Client: The target is a ferrous iron transporter FeoA-like domain-containing protein from the Terrabacteria group, or possibly one domain of it. Where does this antibody Fv sit on it?

Target: MDMTLQDIKPGQVCVITEIRCDNLRKRIIDMGLTTGTTVAVKKLAPLGDPMEIIVRGYLLTLRKTEARHIEVVRKEAGA

Starting Fv: VH: QVQLVQSGAEVKKPGASVKVSCKASGYNFAMFGMHWVRQAPGQGLEWMGYIITDFDLIKYNEKFRGKATMTSDTSASTAYMELSSLRSDDTAVYYCARSGFQFNEFDYWGQGTTVTVSS VL: DIVMTQSPSTLSASVGDRVTITCKASQDIQWYLAWYQQKPGKAPKLLISDASTLQSGVPSRFSGSGSGTEFTLTISSLQPDDFATYFCQQEMETPPTFGQGTKLEIK

Backbone model:
Amino acid sequence: MDMTLQDIKPGQVCVITEIRCDNLRKRIIDMGLTTGTTVAVKKLAPLGDPMEIIVRGYLLTLRKTEARHIEVVRKEAGA
Amino acid sequence: QVQLVQSGAEVKKPGASVKVSCKASGYNFAMFGMHWVRQAPGQGLEWMGYIITDFDLIKYNEKFRGKATMTSDTSASTAYMELSSLRSDDTAVYYCARSGFQFNEFDYWGQGTTVTVSS
Amino acid sequence: DIVMTQSPSTLSASVGDRVTITCKASQDIQWYLAWYQQKPGKAPKLLISDASTLQSGVPSRFSGSGSGTEFTLTISSLQPDDFATYFCQQEMETPPTFGQGTKLEIK
């Protein structure tokens, strides 16, 4: 099952595996969201959009229009 | 409340250097990017780069690579930008600005630091 | 780099007028556009993010629209406090780039 960053719930951690959208790729990379990067989802706004994440120790806000293009794997149990 | 307070105006001769400070308060300094933007007299705005302090994440606009050096002191919640080998065309107001909702938008700005380079 | 071009460079209008400032991007930036207001001797102030989202504390007479490559800032009924220079800025990718500015003068 293909999973994207928008599918990750608050309190969960994931690792970026691929960025699927060529026209947003540079933007996503510019924000430090690169393959192999660990991302923690901090919270979602009341309607599930936008999401606040922590990456490389800093806070970043993403909308679902960005997050749905970032493929991830969930960090295994024990995190 | 979020506040960015910059160091005072500087007058320099060609060839000198200058270090501008930007002291932040009202938020967790280490959790947000700090950008630098310049505005030459009668001109528009030009992005110079950003720094995120606790992680040594720094990106320069290629135009300013080698001219500008951005650093920070997290314990003082202060970002710095040093300009080297000053020339008259480095005369401008230099702003620090914090990332907003979008990483590349700027929701809070310092008051600006005027750097004047004259013979 | 993405080039942002504003028009007009200078706009003269009377209190109560509806004014429109246009910003064009050299490539598709979707809705990743901000508008700033700058008064003489002051830092820019963020008015609008994501092309159309009004920032807290900004009067409702300001609005933004557009997507792709063409965007507008509209002031529905010009007030004396609106005398300033306005900048658009693409927020899609680094380097974020600004339009050259539009100076709004009150007659």

Consultant: The site combines helical residues, including Lys26, Arg27, Asp30, Met31 and Glu66, with a strand stretch from Tyr58 to Thr61 and the loop residue Arg63. All structures and binding effects here are predictions, not experimental findings. Antibody residues carry H: or L: for heavy or light chain, target residues have no prefix, and numbering is sequential along each chain.

Client: Does H:Phe101Ile give stronger binding than the start?

Consultant: No, predicted binding weakens sharply. In CDR-H3, the phenylalanine rests against Pro50, Thr61 and Arg63. The isoleucine design cannot be placed reliably, which suggests that the ring matters in this setting.

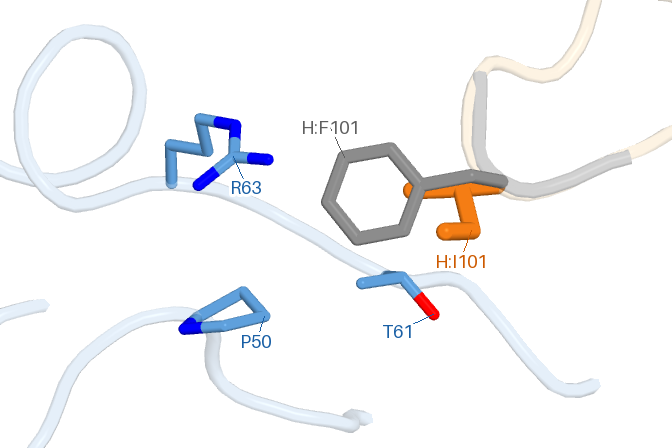
H:Phe101Ile is overlaid on the earlier pose near Pro50, Thr61 and Arg63, with the old side chain gray, the new one orange and target residues blue. Each close-up shows one of several predicted models, with close polar atoms joined by dashes; some don't hold up in repeat predictions, and the text doesn't count them.

Client: In your opinion, does L:Trp31Asp push affinity up or down?

Consultant: Up, by prediction, and this becomes the working design. The CDR-L1 tryptophan lies against Thr65, whereas aspartate forms a salt bridge with Arg63, a charge pairing that plausibly explains the gain. CDR-H3 adjusts too. H:Phe101 leaves Pro50 and gains backbone hydrogen bonding with Thr61, H:Phe103 trades Leu60 for Asp30, and H:Gln102 loses its hydrogen bond to Arg27.

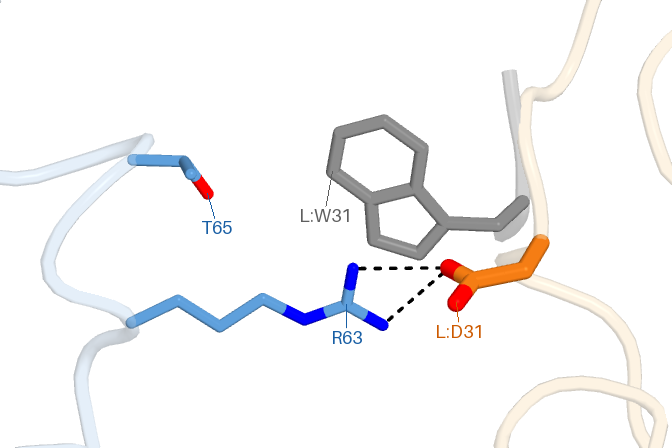
L:Trp31Asp is shown with target Arg63 and Thr65.

Client: True or false: H:Asp54Leu + L:Met92Tyr binds less tightly than the working design.

Consultant: True, it is predicted to bind less tightly. In CDR-H2, leucine reaches Gly57, where aspartate has no lasting contact. In CDR-L3, tyrosine hydrogen-bonds to the Asn23 backbone, but the methionine's backbone bond to Arg27 disappears. L:Tyr32 also gains packing against Glu66. Losing the Arg27 bond may outweigh these additions, though neither edit is tested alone.

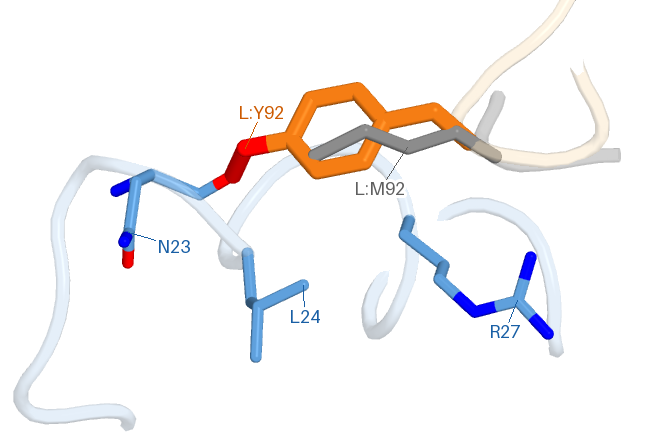
L:Met92Tyr is shown with target Asn23, Leu24 and Arg27.

Client: Would H:Met31Tyr + L:Tyr32Glu disrupt binding?

Consultant: Yes, modelled binding is badly disrupted, and no dependable complex emerges. H:Met31, in CDR-H1, packs against Leu59 and pairs with its backbone. L:Tyr32, in CDR-L1, touches Leu24, Arg27 and Arg63 and hydrogen-bonds to Glu66. Glutamate would remove that ring and bring negative charge near Glu66, but either edit could be responsible.

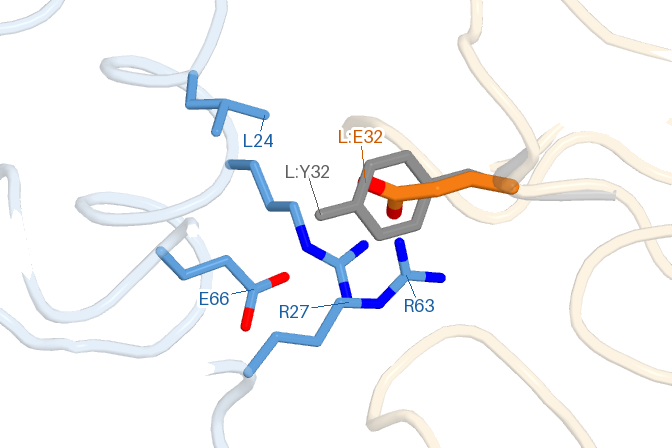
L:Tyr32Glu is overlaid on the earlier pose beside target Leu24, Arg27, Arg63 and Glu66.

Client: After H:Phe103Val, does the antibody bind more or less avidly?

Consultant: Less avidly, the prediction suggests. This CDR-H3 phenylalanine covers Asp30 and Met31 on the target helix. Valine keeps only the Met31 contact, probably because it is too short to span both.

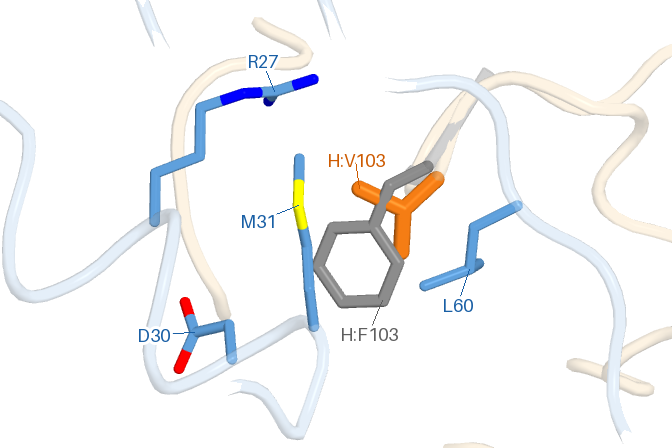
H:Phe103Val is shown with target Arg27, Asp30, Met31 and Leu60.

Client: Does H:Ile52Val + H:Phe101Ile bring stronger binding than the working design?

Consultant: Yes, stronger binding is predicted, and both edits carry forward. Valine preserves the CDR-H2 contact with Tyr58. H:Ile101 keeps the packing and backbone bonding at Thr61 while also reaching Glu52, Leu59 and Leu60, so a branched aliphatic group appears to fit the strand well. The same edit does very poorly in the starting design, so its effect seems to depend on L:Asp31, H:Val52 or both.

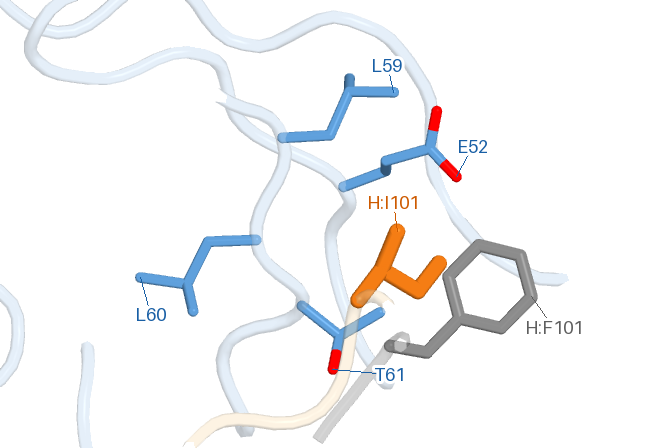
H:Phe101Ile is shown with target Glu52, Leu59, Leu60 and Thr61.

Client: Which way do you think H:Phe32Met moves affinity?

Consultant: Far down, as computed. This CDR-H1 phenylalanine only grazes Tyr58 and Leu59, yet methionine leaves the antibody without a convincing placement. Such light contacts do not explain the loss; perhaps the ring supports the loop's shape.

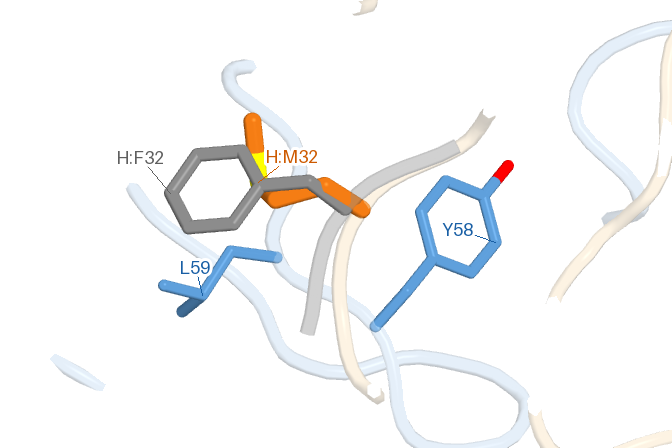
H:Phe32Met is overlaid on the earlier pose beside target Tyr58 and Leu59.

Client: True or false: H:Ala30Lys + L:Thr94Asp loosens binding relative to the working design.

Consultant: True, predicted binding is much looser, and the bound arrangement is uncertain. H:Ala30 in CDR-H1 merely brushes Gly57 and Tyr58, while L:Thr94 in CDR-L3 hydrogen-bonds to Lys26 and Asp30 and packs against the latter. An aspartate there could repel Asp30, although the lysine's share is unknown.

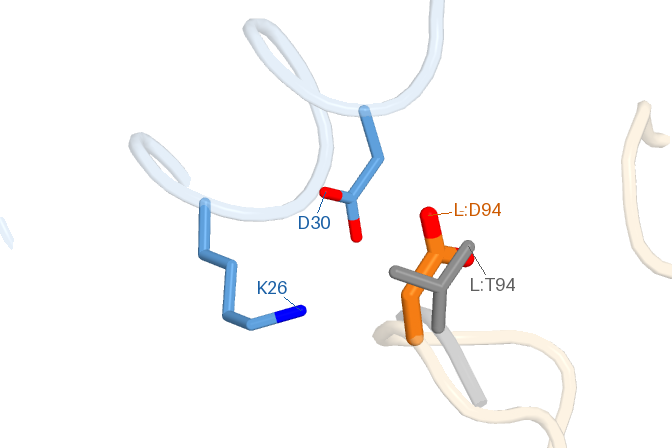
L:Thr94Asp is overlaid on the earlier pose beside target Lys26 and Asp30.

Client: Would H:Phe103Leu + L:Tyr32Glu interfere with binding?

Consultant: Yes, a severe loss is expected. The edits remove one ring from Asp30 and Met31 and another from Leu24, Arg27 and Arg63, along with the hydroxyl that can bond to Glu66. No trustworthy structure shows what replaces them. L:Tyr32Glu is again a suspect, but again it has a partner.

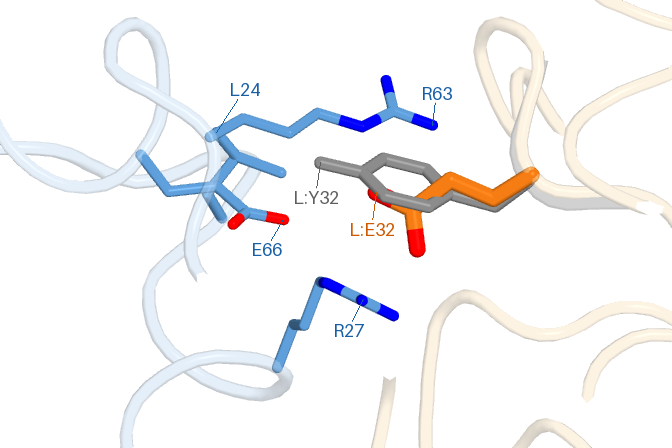
L:Tyr32Glu is superimposed on the earlier pose near target Leu24, Arg27, Arg63 and Glu66.

Client: With H:Phe103Ser + L:Met92Tyr, is binding more or less avid?

Consultant: Much less avid in the model, with no settled position on the target. A small, polar serine is unlikely to replace the ring's packing against Asp30 and Met31, and the tyrosine may again cost the backbone bond to Arg27.

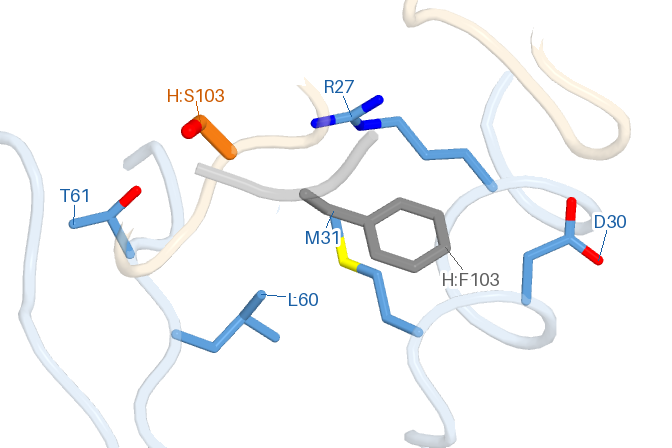
H:Phe103Ser is overlaid on the earlier pose beside target Arg27, Asp30, Met31, Leu60 and Thr61.

Client: Does H:Phe103Glu alone strengthen binding?

Consultant: No, predicted binding weakens greatly, and the new contacts cannot be assigned. Glutamate would put a carboxylate beside acidic Asp30 and nonpolar Met31, probably adding repulsion and the cost of burying a charge to the lost packing.

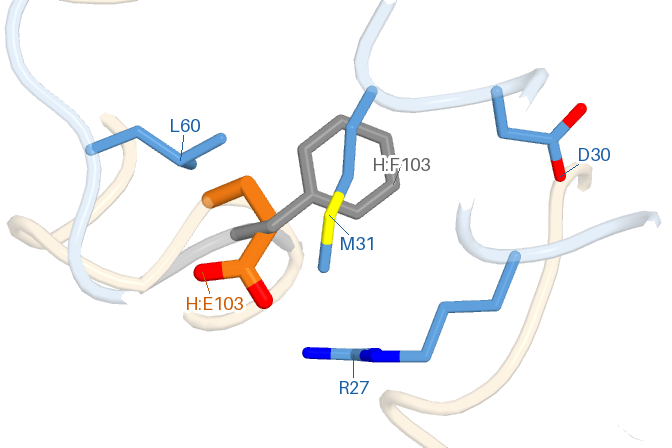
H:Phe103Glu is overlaid on the earlier pose beside target Arg27, Asp30, Met31 and Leu60.

Client: In your view, does H:Phe32Tyr raise or lower affinity?

Consultant: Neither, it seems from the prediction, so the working design keeps phenylalanine. Tyrosine turns a glancing contact with Leu59 into packing, and H:Lys59 no longer sits close to the like-charged Lys26. Since tyrosine is tolerated and methionine is not, the aromatic ring may be what counts.

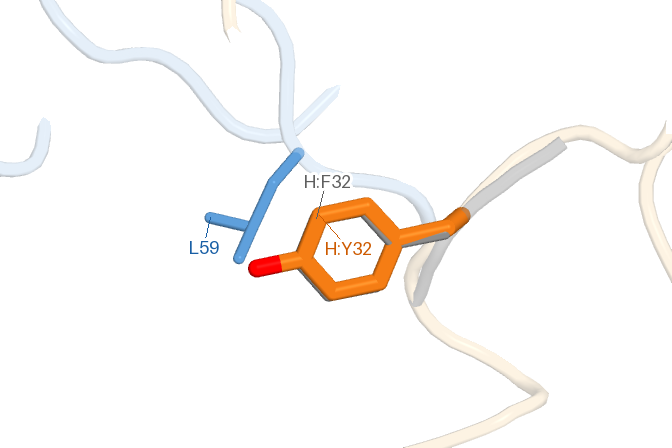
H:Phe32Tyr is shown with target Leu59.

Client: True or false: H:Tyr50His + H:Phe55Thr binds less tightly than the working design.

Consultant: False; it is predicted to bind more tightly, and both CDR-H2 edits are kept. The tyrosine hydrogen-bonds to the Asp30 backbone and the phenylalanine leans on Arg56 and Gly57, while neither replacement holds a steady contact. L:Thr94 also loses side-chain hydrogen bonds to Lys26 and Asp30. The close approach of H:Lys59 to Lys26 disappears, but that also happens with H:Phe32Tyr without benefit. The contacts leave this gain unexplained.

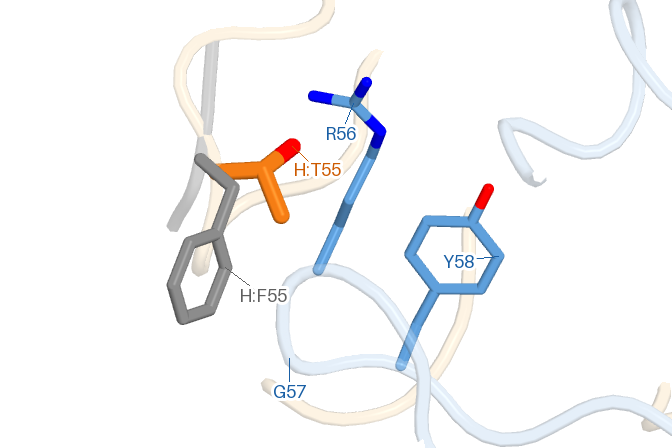
H:Phe55Thr is shown with target Arg56, Gly57 and Tyr58.

Client: Would L:Tyr32Asp disrupt binding?

Consultant: Yes, computed binding falls steeply, leaving no credible bound arrangement. The tyrosine lies against Arg27 and Arg63 and hydrogen-bonds to Glu66. An acid might seem suited to those arginines, but aspartate lacks the ring's reach and flat surface and may repel Glu66. This time the loss traces to this position alone.

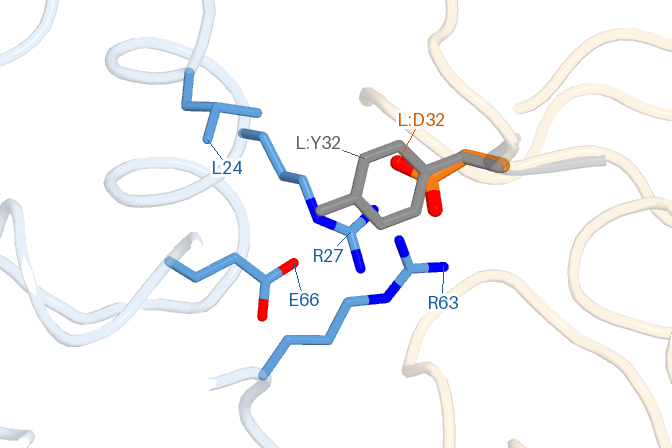
L:Tyr32Asp is overlaid on the earlier pose beside target Leu24, Arg27, Arg63 and Glu66.

Client: After H:Ala30Glu + H:Ile101Val, does the antibody bind more or less avidly?

Consultant: Apparently neither; predicted binding is about the same, and the working design stays. Glutamate, like alanine, only skims Gly57. Valine retains isoleucine's packing against Leu59, Leu60 and Thr61 and its backbone bonding, so the smaller branched side chain seems sufficient.

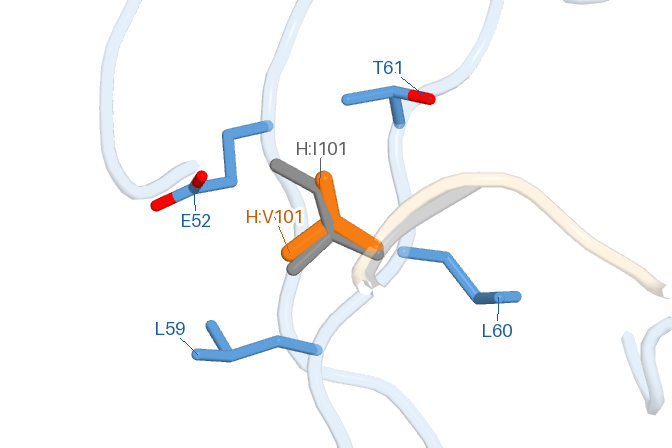
H:Ile101Val is shown with target Glu52, Leu59, Leu60 and Thr61.

Client: Does H:Met31Tyr + H:Phe103His produce stronger binding?

Consultant: No, modelled binding is far weaker. Tyrosine loses the methionine's packing against Ile54 and Leu59 and its backbone pairing with Leu59, and H:Ile101 loses Leu59 too. Histidine keeps target Met31 and hydrogen-bonds to Thr61 but gives up Asp30 and Leu60, while L:Thr94 regains a bond to Asp30. The added polar contacts apparently cannot offset a poorer hold on the strand, though the two edits' effects cannot be separated.

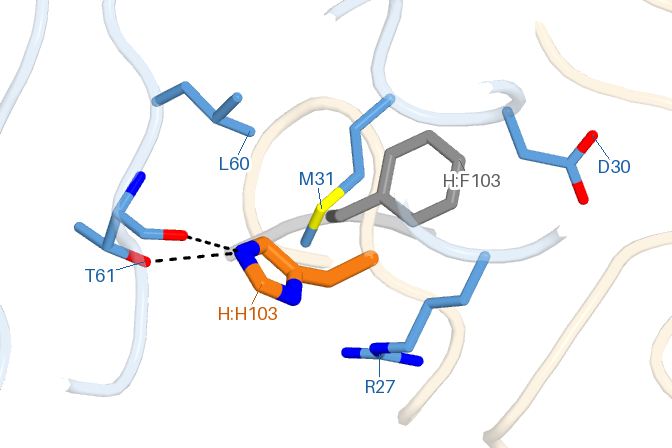
H:Phe103His is shown with target Arg27, Asp30, Met31, Leu60 and Thr61.

Client: Do you expect H:Thr55Phe to push affinity up or down?

Consultant: Down, by prediction. Restoring phenylalanine restores packing against Arg56 and Gly57, which threonine lacks, so more contact is not necessarily better. This reversal isolates the position and favors threonine, at least alongside H:His50, for reasons the contacts do not reveal.

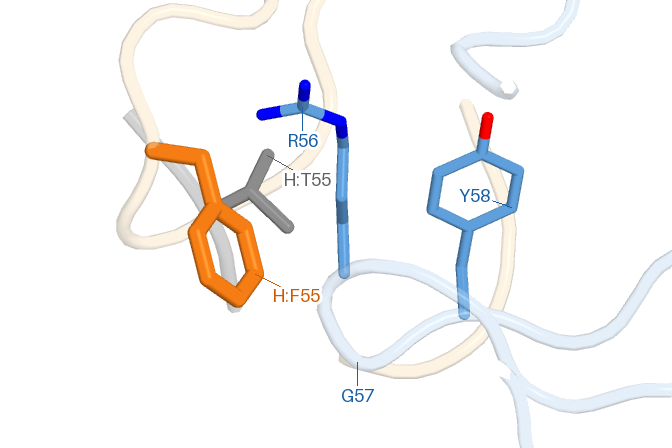
H:Thr55Phe is shown with target Arg56, Gly57 and Tyr58.

Client: True or false: H:Phe103His + L:Met92Tyr holds the target less tightly than the working design.

Consultant: True, far less tightly in the prediction, and its placement is unresolved. The edits put at risk both the phenylalanine's packing against Asp30, Met31 and Leu60 and the methionine's backbone bond to Arg27. Each appears in other weaker designs, but never alone.

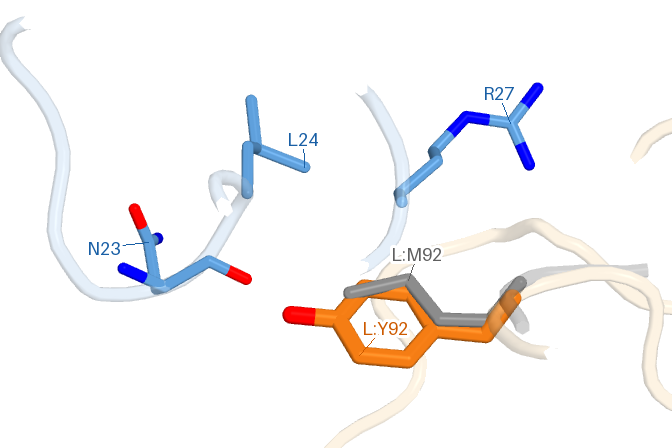
L:Met92Tyr is overlaid on the earlier pose beside target Asn23, Leu24 and Arg27.

Client: Which design comes out best overall?

Consultant: The one carrying H:Tyr50His + H:Ile52Val + H:Phe55Thr + H:Phe101Ile + L:Trp31Asp. It is predicted to bind far better than the start, with a confidently modelled interface.

Its sequence: VH: QVQLVQSGAEVKKPGASVKVSCKASGYNFAMFGMHWVRQAPGQGLEWMGHIVTDTDLIKYNEKFRGKATMTSDTSASTAYMELSSLRSDDTAVYYCARSGIQFNEFDYWGQGTTVTVSS VL: DIVMTQSPSTLSASVGDRVTITCKASQDIQDYLAWYQQKPGKAPKLLISDASTLQSGVPSRFSGSGSGTEFTLTISSLQPDDFATYFCQQEMETPPTFGQGTKLEIK

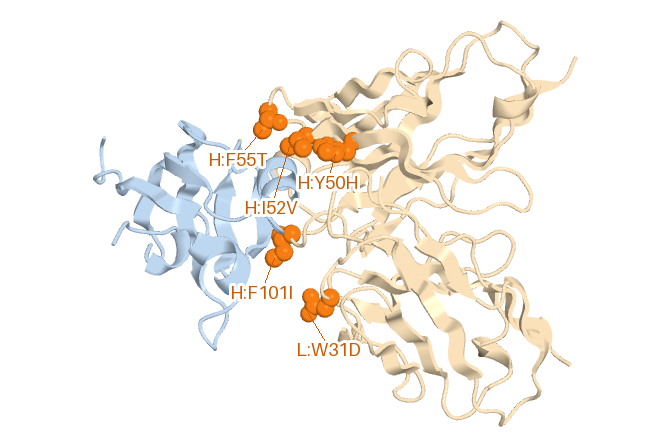
The whole final complex is shown with the target pale blue, the binder pale orange and side chains that differ from the start as orange spheres.

Client: So what does this target want from a binder?

Consultant: Along the strand, the predictions favor backbone pairing supported by nonpolar packing: H:Met31 at Leu59, and isoleucine or valine at H:101 against Leu59 through Thr61, in the company of L:Asp31 and H:Val52. They also favor an aromatic ring at H:32, and phenylalanine at H:103 spanning Asp30, Met31 and Leu60.

On the charged side, they favor L:Asp31 and L:Asp50 pairing with Arg63, L:Tyr32 lying against the arginines while bonding to Glu66, and a CDR-L3 backbone that bonds to Arg27 through L:Glu91 and L:Met92 and to Lys26 and Asp30 through L:Thr94.

They argue against an acid at L:32, small or polar residues at H:103, methionine at H:32 and phenylalanine at H:55. H:Met31Tyr, L:Met92Tyr and L:Thr94Asp also look risky, though that evidence comes only from paired edits.